Engineer: The target is the bacterial enzyme 1-acyl-sn-glycerol-3-phosphate acyltransferase, which adds an acyl chain to a lipid precursor during phospholipid synthesis. The binder is a minibinder of 86 residues.
Target sequence: MADRAYRLANWAFRRVLTWFADWQVEGQEHVPPFGPLIVIANHLSNLDPPLLAVSIPRRLHFVAKRTLFRWGLGVFLRAYGAYPVDRDGADTPAMLWALRLLRQDGTLVVFPEGHRNPQRGMRRGQPGLALLALKAQAPILPVGITGTEHLGPLWRVAFPTGRLRVRIGQPFTLPHWEGKLAREQLQALTDMAMERVAQLLPPGYRGVYGGATAGKKGATGL
Starting binder: MERLRESFNRYIVRMLRSLRRAPDRPEAAAEYFRRQFAWHAAQYPELGFDPNDPDARADYLRRDEDFFRRRLSDEEYDELLRLMRQ
How does the starting design sit on the target?

Analyst: Everything said here about structure and binding is computed, and none of it has been measured at the bench. In the model, two binder helices and the loop between them gather around the target's Phe34, which sits in a proline-rich loop. From the binder, Met15, Ser18 and Leu19 on helix 1, Ala22 in the loop, and Ala29, Tyr32 and Phe33 on helix 2 all touch that ring. Ser18 also hydrogen-bonds to the target's Asp105. Farther along, binder Trp39 rests on target Thr173, Thr220 and Leu222, while binder Tyr44 contacts and hydrogen-bonds to target His176.

Engineer: Trial 1 is Ala29Met, on helix 2. What does a longer side chain do there?

Analyst: It ranks far worse, so the running best remains the starting design. Ala29 is a small residue resting against target Phe34. With methionine, the model no longer settles on a trustworthy placement for the binder, so there are no new contacts to interpret. Perhaps the added bulk is hard to fit in this version of the interface.

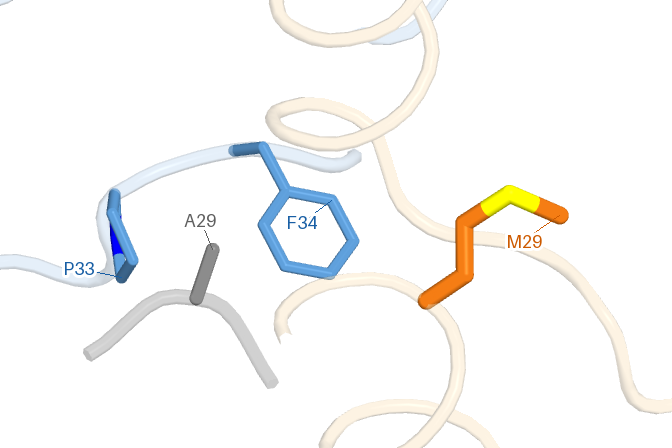
Ala29Met laid onto the earlier design's pose, with the old side chain in gray, the new one in orange and target residues Pro33 and Phe34 in blue. Only one of the repeated predictions is pictured each time, with dashes for its possible hydrogen bonds; the text goes by what most predictions agree on, which may be fewer bonds.

Engineer: Trial 2 is Ala22Met/Ala29Met, again on the starting design. Both alanines touch target Phe34. How does the pair do?

Analyst: Far worse than the running best, which is unchanged. Once more the model gives no dependable placement. Two larger side chains may crowd Phe34, but the pair cannot show what Ala22Met does by itself.

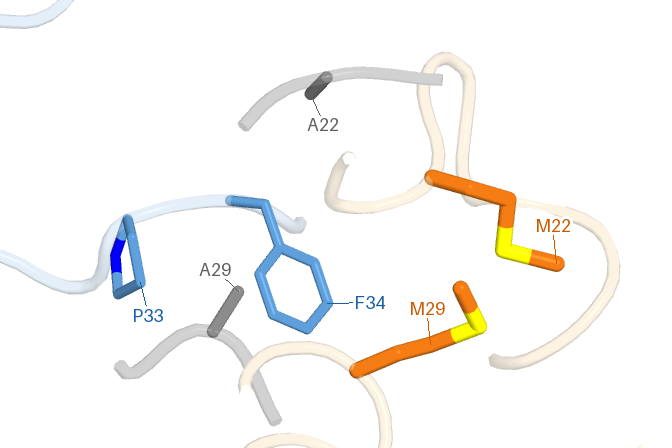
Ala29Met and Ala22Met laid onto the earlier design's pose, with target residues Pro33 and Phe34.

Engineer: Trial 3 is Tyr32Val/His40Asn/Tyr44Asn/Glu46Asp. The first two sit on helix 2, the others in the loop after it.

Analyst: This one ranks worse, and nothing is carried forward. In the running best, Tyr32 lies across target Pro32, Pro33 and Phe34, His40 only grazes target Thr173, Tyr44 contacts and hydrogen-bonds to target His176, and Glu46 has no lasting contact. The variant's placement is too uncertain to read. Losing two aromatic rings from the interface may be part of the cause, though the four replacements can't be separated.

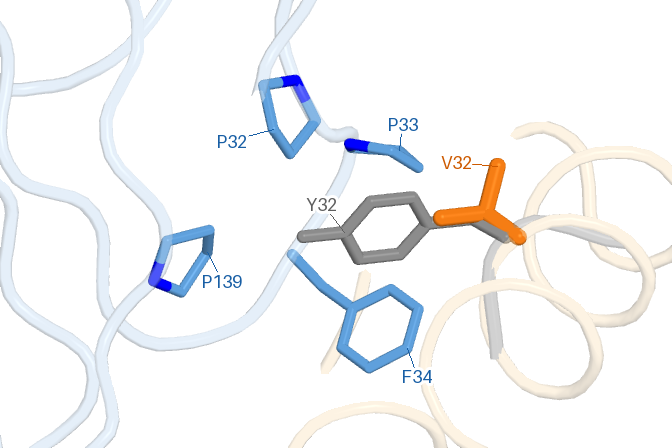
Tyr32Val laid onto the earlier design's pose, with target residues Pro32, Pro33, Phe34 and Pro139.

Engineer: Trial 4 is Leu4Val/Gln36Phe, with position 4 on helix 1 and position 36 on helix 2.

Analyst: It ranks better and becomes the running best, so Val4 and Phe36 are kept. Leu4 had grazed target His176 and Glu178, and Val4 has no steady contact. Gln36 had only light contact with target Pro139, Thr173 and Leu222, whereas Phe36 rests firmly on Thr173. Elsewhere, binder Ser7 gains a hydrogen bond to the backbone of His176, and Tyr11 settles on Gln137 and Ala138. Binder Phe33 loses Phe34, and Tyr44 loses its contact with His176. A nonpolar ring in place of a polar side chain probably suits the spot at 36, but the two replacements came together.

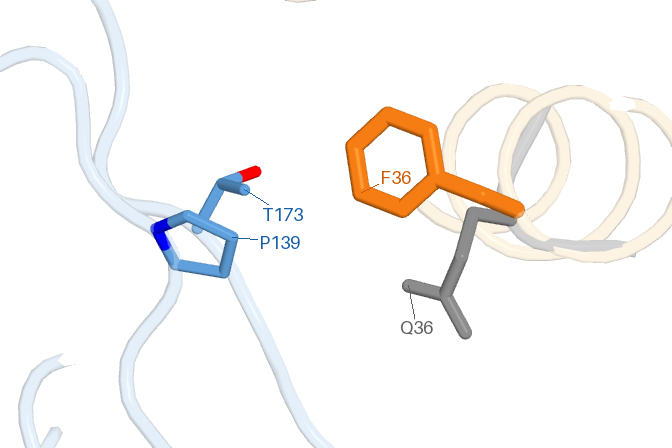
Gln36Phe, with the old binder laid onto the new pose and target residues Pro139 and Thr173.

Engineer: Trial 5 is Met15Asp, a single replacement on helix 1 facing target Phe34.

Analyst: It ranks worse, and Met15 stays. The methionine rests on Phe34, while the aspartate scarcely meets it. Binder Arg14 also loses its salt bridge with target Asp105. New hydrogen bonds from Ser7 to the backbone of Leu174 and from Arg14 to the backbone of Gln137 don't make up for this in the ranking, nor does Phe36's new contact with Pro171. The likely reason is that a charged side chain is a poor partner for an aromatic ring.

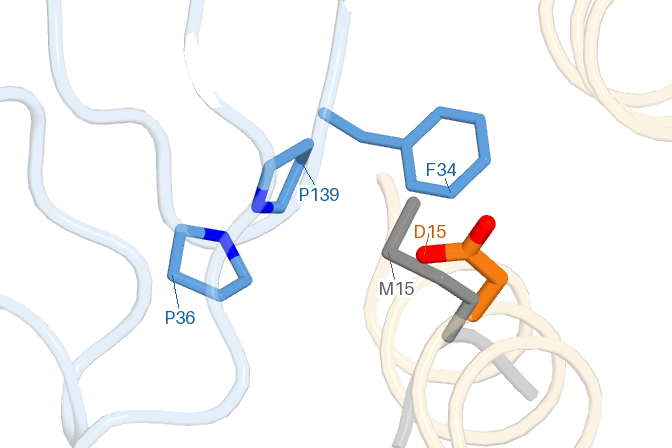
Met15Asp, with target residues Phe34, Pro36 and Pro139.

Engineer: Trial 6 is Arg35His/His40Thr, both on helix 2.

Analyst: The pair ranks about the same, and the running best keeps Arg35 and His40. Arg35 had only brushed target Glu29, and His35 has no steady contact. His40 had rested on target Thr173 and hydrogen-bonded to it, but Thr40 merely grazes it. Binder Gln43 gains a hydrogen bond to the backbone of Thr173, which may offset some of that loss.

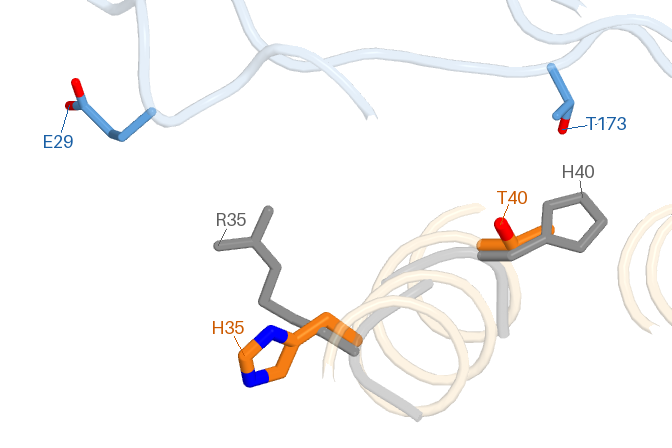
His40Thr and Arg35His, with target residues Glu29 and Thr173.

Engineer: Trial 7 changes four places on helix 1: Arg3Ile/Tyr11Arg/Ser18Lys/Leu19Gln.

Analyst: It ranks far worse, and all four are dropped. In the running best, Arg3 lies against target Trp177, Tyr11 covers Gln137, Ala138 and Thr173, Ser18 touches Phe34 and hydrogen-bonds to Asp105, and Leu19 rests on Phe34. The variant has no placement the model can stand behind. Swapping an aromatic and a nonpolar residue for polar ones probably hurts, but the group doesn't reveal which replacement matters most.

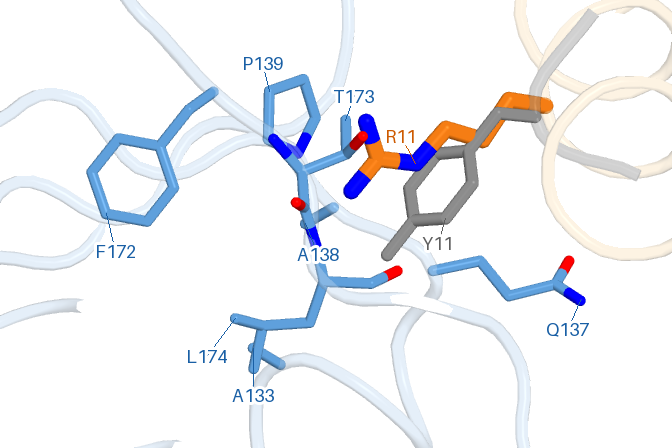
Tyr11Arg laid onto the earlier design's pose, with target residues Ala133, Gln137, Ala138, Pro139, Phe172, Thr173 and Leu174.

Engineer: Trial 8 is Arg10Gly, alone, on helix 1. What is Arg10 doing beforehand?

Analyst: The replacement ranks better, and Gly10 joins the running best. Arg10 had contacted and hydrogen-bonded to target His176 and formed a salt bridge with target Glu178. Gly10 has only a slight contact with Gln137. On contacts alone, this looks like a loss, so they do not explain the result.

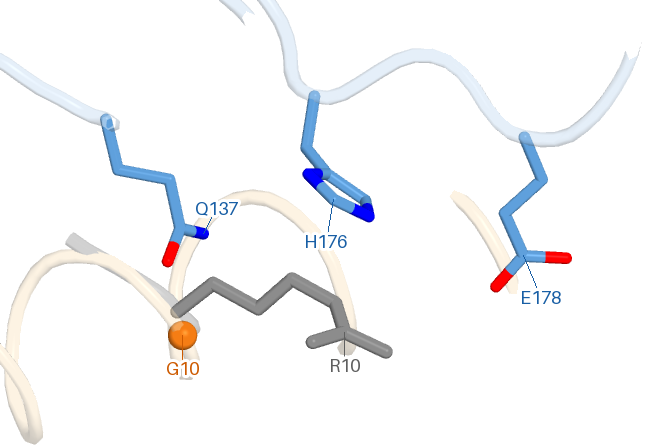
Arg10Gly, with target residues Gln137, His176 and Glu178.

Engineer: Trial 9 returns to Ala29Met, now on a running best that carries Val4, Gly10 and Phe36.

Analyst: It ranks worse, and Ala29 stays. This time the placement is readable: Met29 reaches both Pro33 and Phe34 on the target, where Ala29 touches only Phe34. The extra contact doesn't account for the poorer ranking.

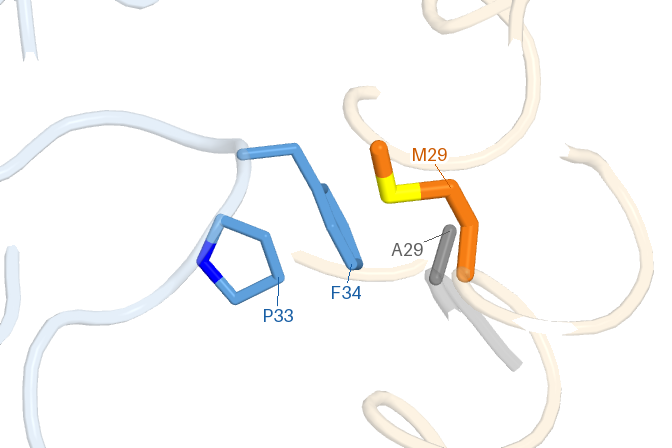
Ala29Met, with target residues Pro33 and Phe34.

Engineer: Trial 10 is Val4Leu/Ala29Met/Tyr32Trp/Trp39Leu. That restores the original Leu4 and changes three places on helix 2.

Analyst: The set ranks better, and all four replacements are carried forward. Leu4 touches target His176 lightly. Met29 again meets Pro33 and Phe34. Trp32 keeps Tyr32's contacts with Pro32, Pro33 and Phe34 and adds Pro171, while Leu39 has a weaker hold on Pro171 than Trp39 had. Phe36 also gains Pro139, and Gln43 gains Thr173. Binder Ser7 loses its hydrogen bond to the backbone of His176, but binder Glu6 no longer sits close to the like-charged Glu178. The broader aromatic surface at 32 may help, though the credit belongs to the set.

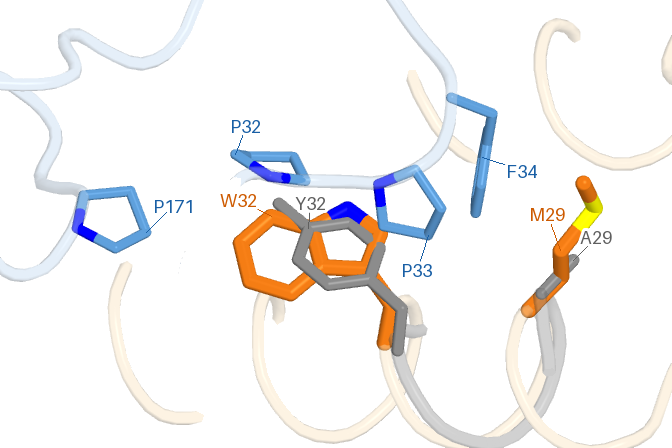
Tyr32Trp and Ala29Met, with target residues Pro32, Pro33, Phe34 and Pro171.

Engineer: Trial 11 is Ser18Lys/Arg21Gln, two helix 1 positions near target Asp105.

Analyst: Far worse, so Ser18 and Arg21 remain. Ser18 touches Phe34 and hydrogen-bonds to Asp105, and Arg21 forms a salt bridge with that same aspartate. The variant's placement can't be trusted. Glutamine has no charge to pair with Asp105, which may contribute, but the pair leaves the blame undivided.

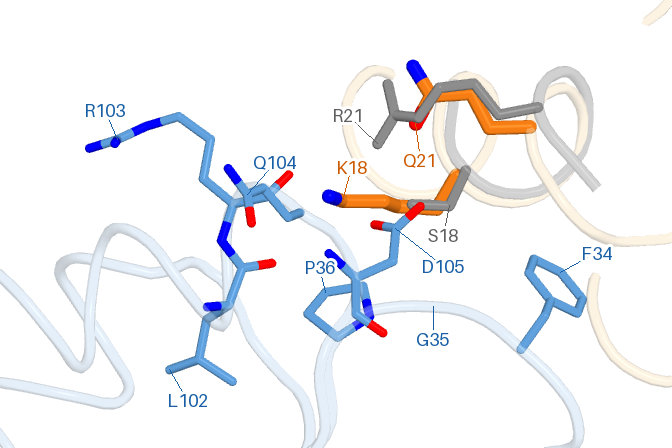
Ser18Lys and Arg21Gln laid onto the earlier design's pose, with target residues Phe34, Gly35, Pro36, Leu102, Arg103, Gln104 and Asp105.

Engineer: Trial 12 is Ala22Met/His40Thr, one in the loop between the helices and one on helix 2.

Analyst: It ranks better, and both replacements enter the running best. Ala22 has no steady contact in the previous model, while Met22 rests on target Phe34. Thr40 gives up His40's hydrogen bond and most of its contact with Thr173. Binder Ser7 regains its hydrogen bond to the backbone of His176, and Tyr11 gains contact with Leu174 and a hydrogen bond to its backbone. Arg14 loses Arg103, and Trp32 loses Pro171. Methionine's nonpolar reach toward Phe34 is a plausible benefit, but this trial doesn't isolate it.

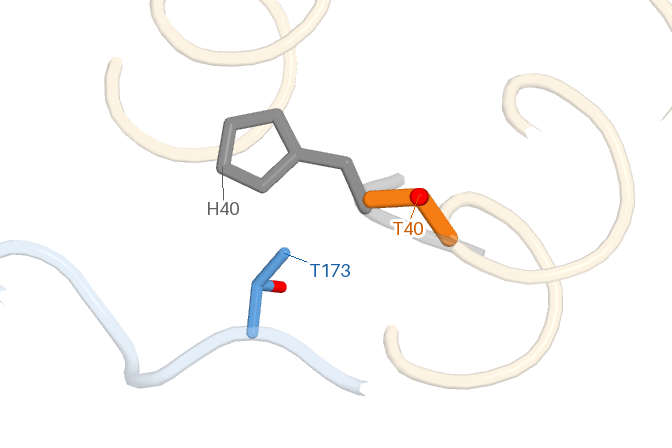
His40Thr, with target residue Thr173.

Engineer: Trial 13 is Gly10Arg/Trp32Tyr, which puts back the starting residue at both positions.

Analyst: The pair ranks worse, and Gly10 and Trp32 stay. Arg10 lies against target His176 again, but Tyr32 covers only Pro33 and Phe34, without Trp32's contact with Pro32. Ser7 gains Pro175, Phe33 gains Phe34, and Tyr44 gains a hydrogen bond to Thr173. Against that, Tyr11 loses Leu174, Met15 loses Pro139 and Phe36 loses Thr173. The smaller ring at 32 may cover less of the proline-rich loop, but the two changes are not separated.

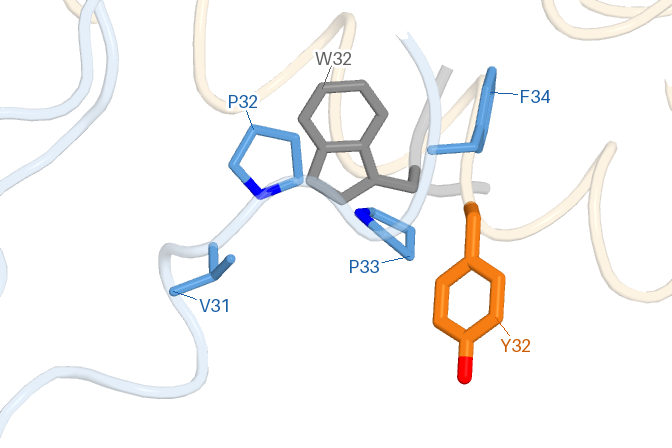
Trp32Tyr, with target residues Val31, Pro32, Pro33 and Phe34.

Engineer: Trial 14 is Asp64Asn, on helix 3.

Analyst: It ranks about the same, and Asp64 is retained. Neither side chain has a steady contact with the target, so removing this charge probably leaves the interface largely alone.

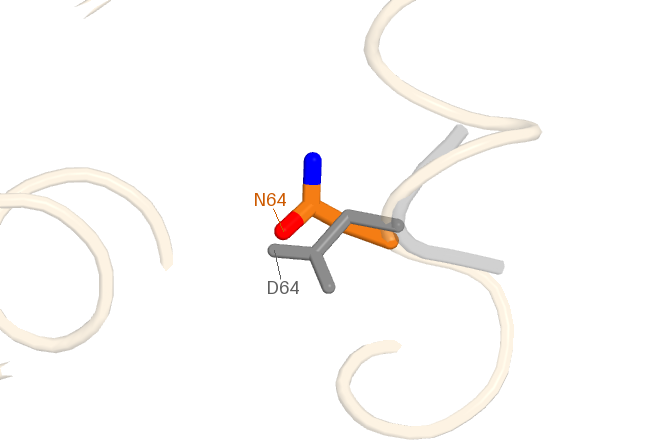
Asp64Asn, with no target residue close enough to be drawn.

Engineer: Trial 15 is Asn52Leu, in a loop.

Analyst: No real change in rank here either, and Asn52 is kept. Both residues lack steady target contact, so the swap from polar to nonpolar likely has little to act on.

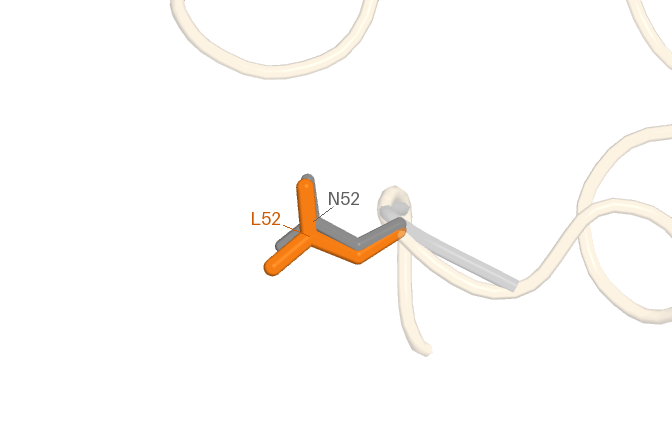
Asn52Leu, with no target residue close enough to be drawn.

Engineer: Which design stands at the end, and how does it compare with the start?

Analyst: The overall best is the design from trial 12, and it ranks far better than the start. It differs by Arg10Gly, Ala22Met, Ala29Met, Tyr32Trp, Gln36Phe, Trp39Leu and His40Thr.
Final binder: MERLRESFNGYIVRMLRSLRRMPDRPEAMAEWFRRFFALTAAQYPELGFDPNDPDARADYLRRDEDFFRRRLSDEEYDELLRLMRQ

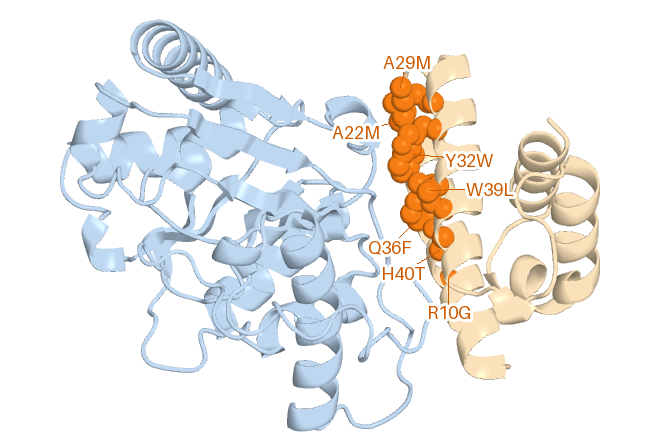
The whole final complex, with the target in pale blue, the binder in pale orange and the side chains that differ from the start as orange spheres.

Engineer: What does this target want from a binder?

Analyst: The predictions favor a nonpolar cradle around target Phe34 and its neighboring prolines. Met15 and Leu19 belong to it, and aspartate at 15 is the clearest thing to avoid. Tryptophan at 32 sits in the best design, while tyrosine and valine appear only in sets that rank worse. Methionine at 22 and 29 depends on its surroundings: at 29 it ranks worse alone in two backgrounds, yet belongs to a set that ranks better.

Near target Asp105, the predictions favor small, polar Ser18 and positively charged Arg14 and Arg21. Lysine at 18 appears in two sets, both far worse, though never alone.

Toward the target's 137 to 139 and 171 to 174 stretches, aromatic Tyr11 and Phe36 suit the surface, with Gln43 hydrogen-bonding to Thr173. Position 40 seems to tolerate either histidine or threonine.

Glycine at 10 is favored over arginine for reasons the contacts don't show, a reminder that an added salt bridge isn't always a gain. Near target Glu178, Arg3 offers the opposite charge, while Glu6 brings a like charge that remains untested. Positions 52 and 64 sit away from the interface, and changing them does little.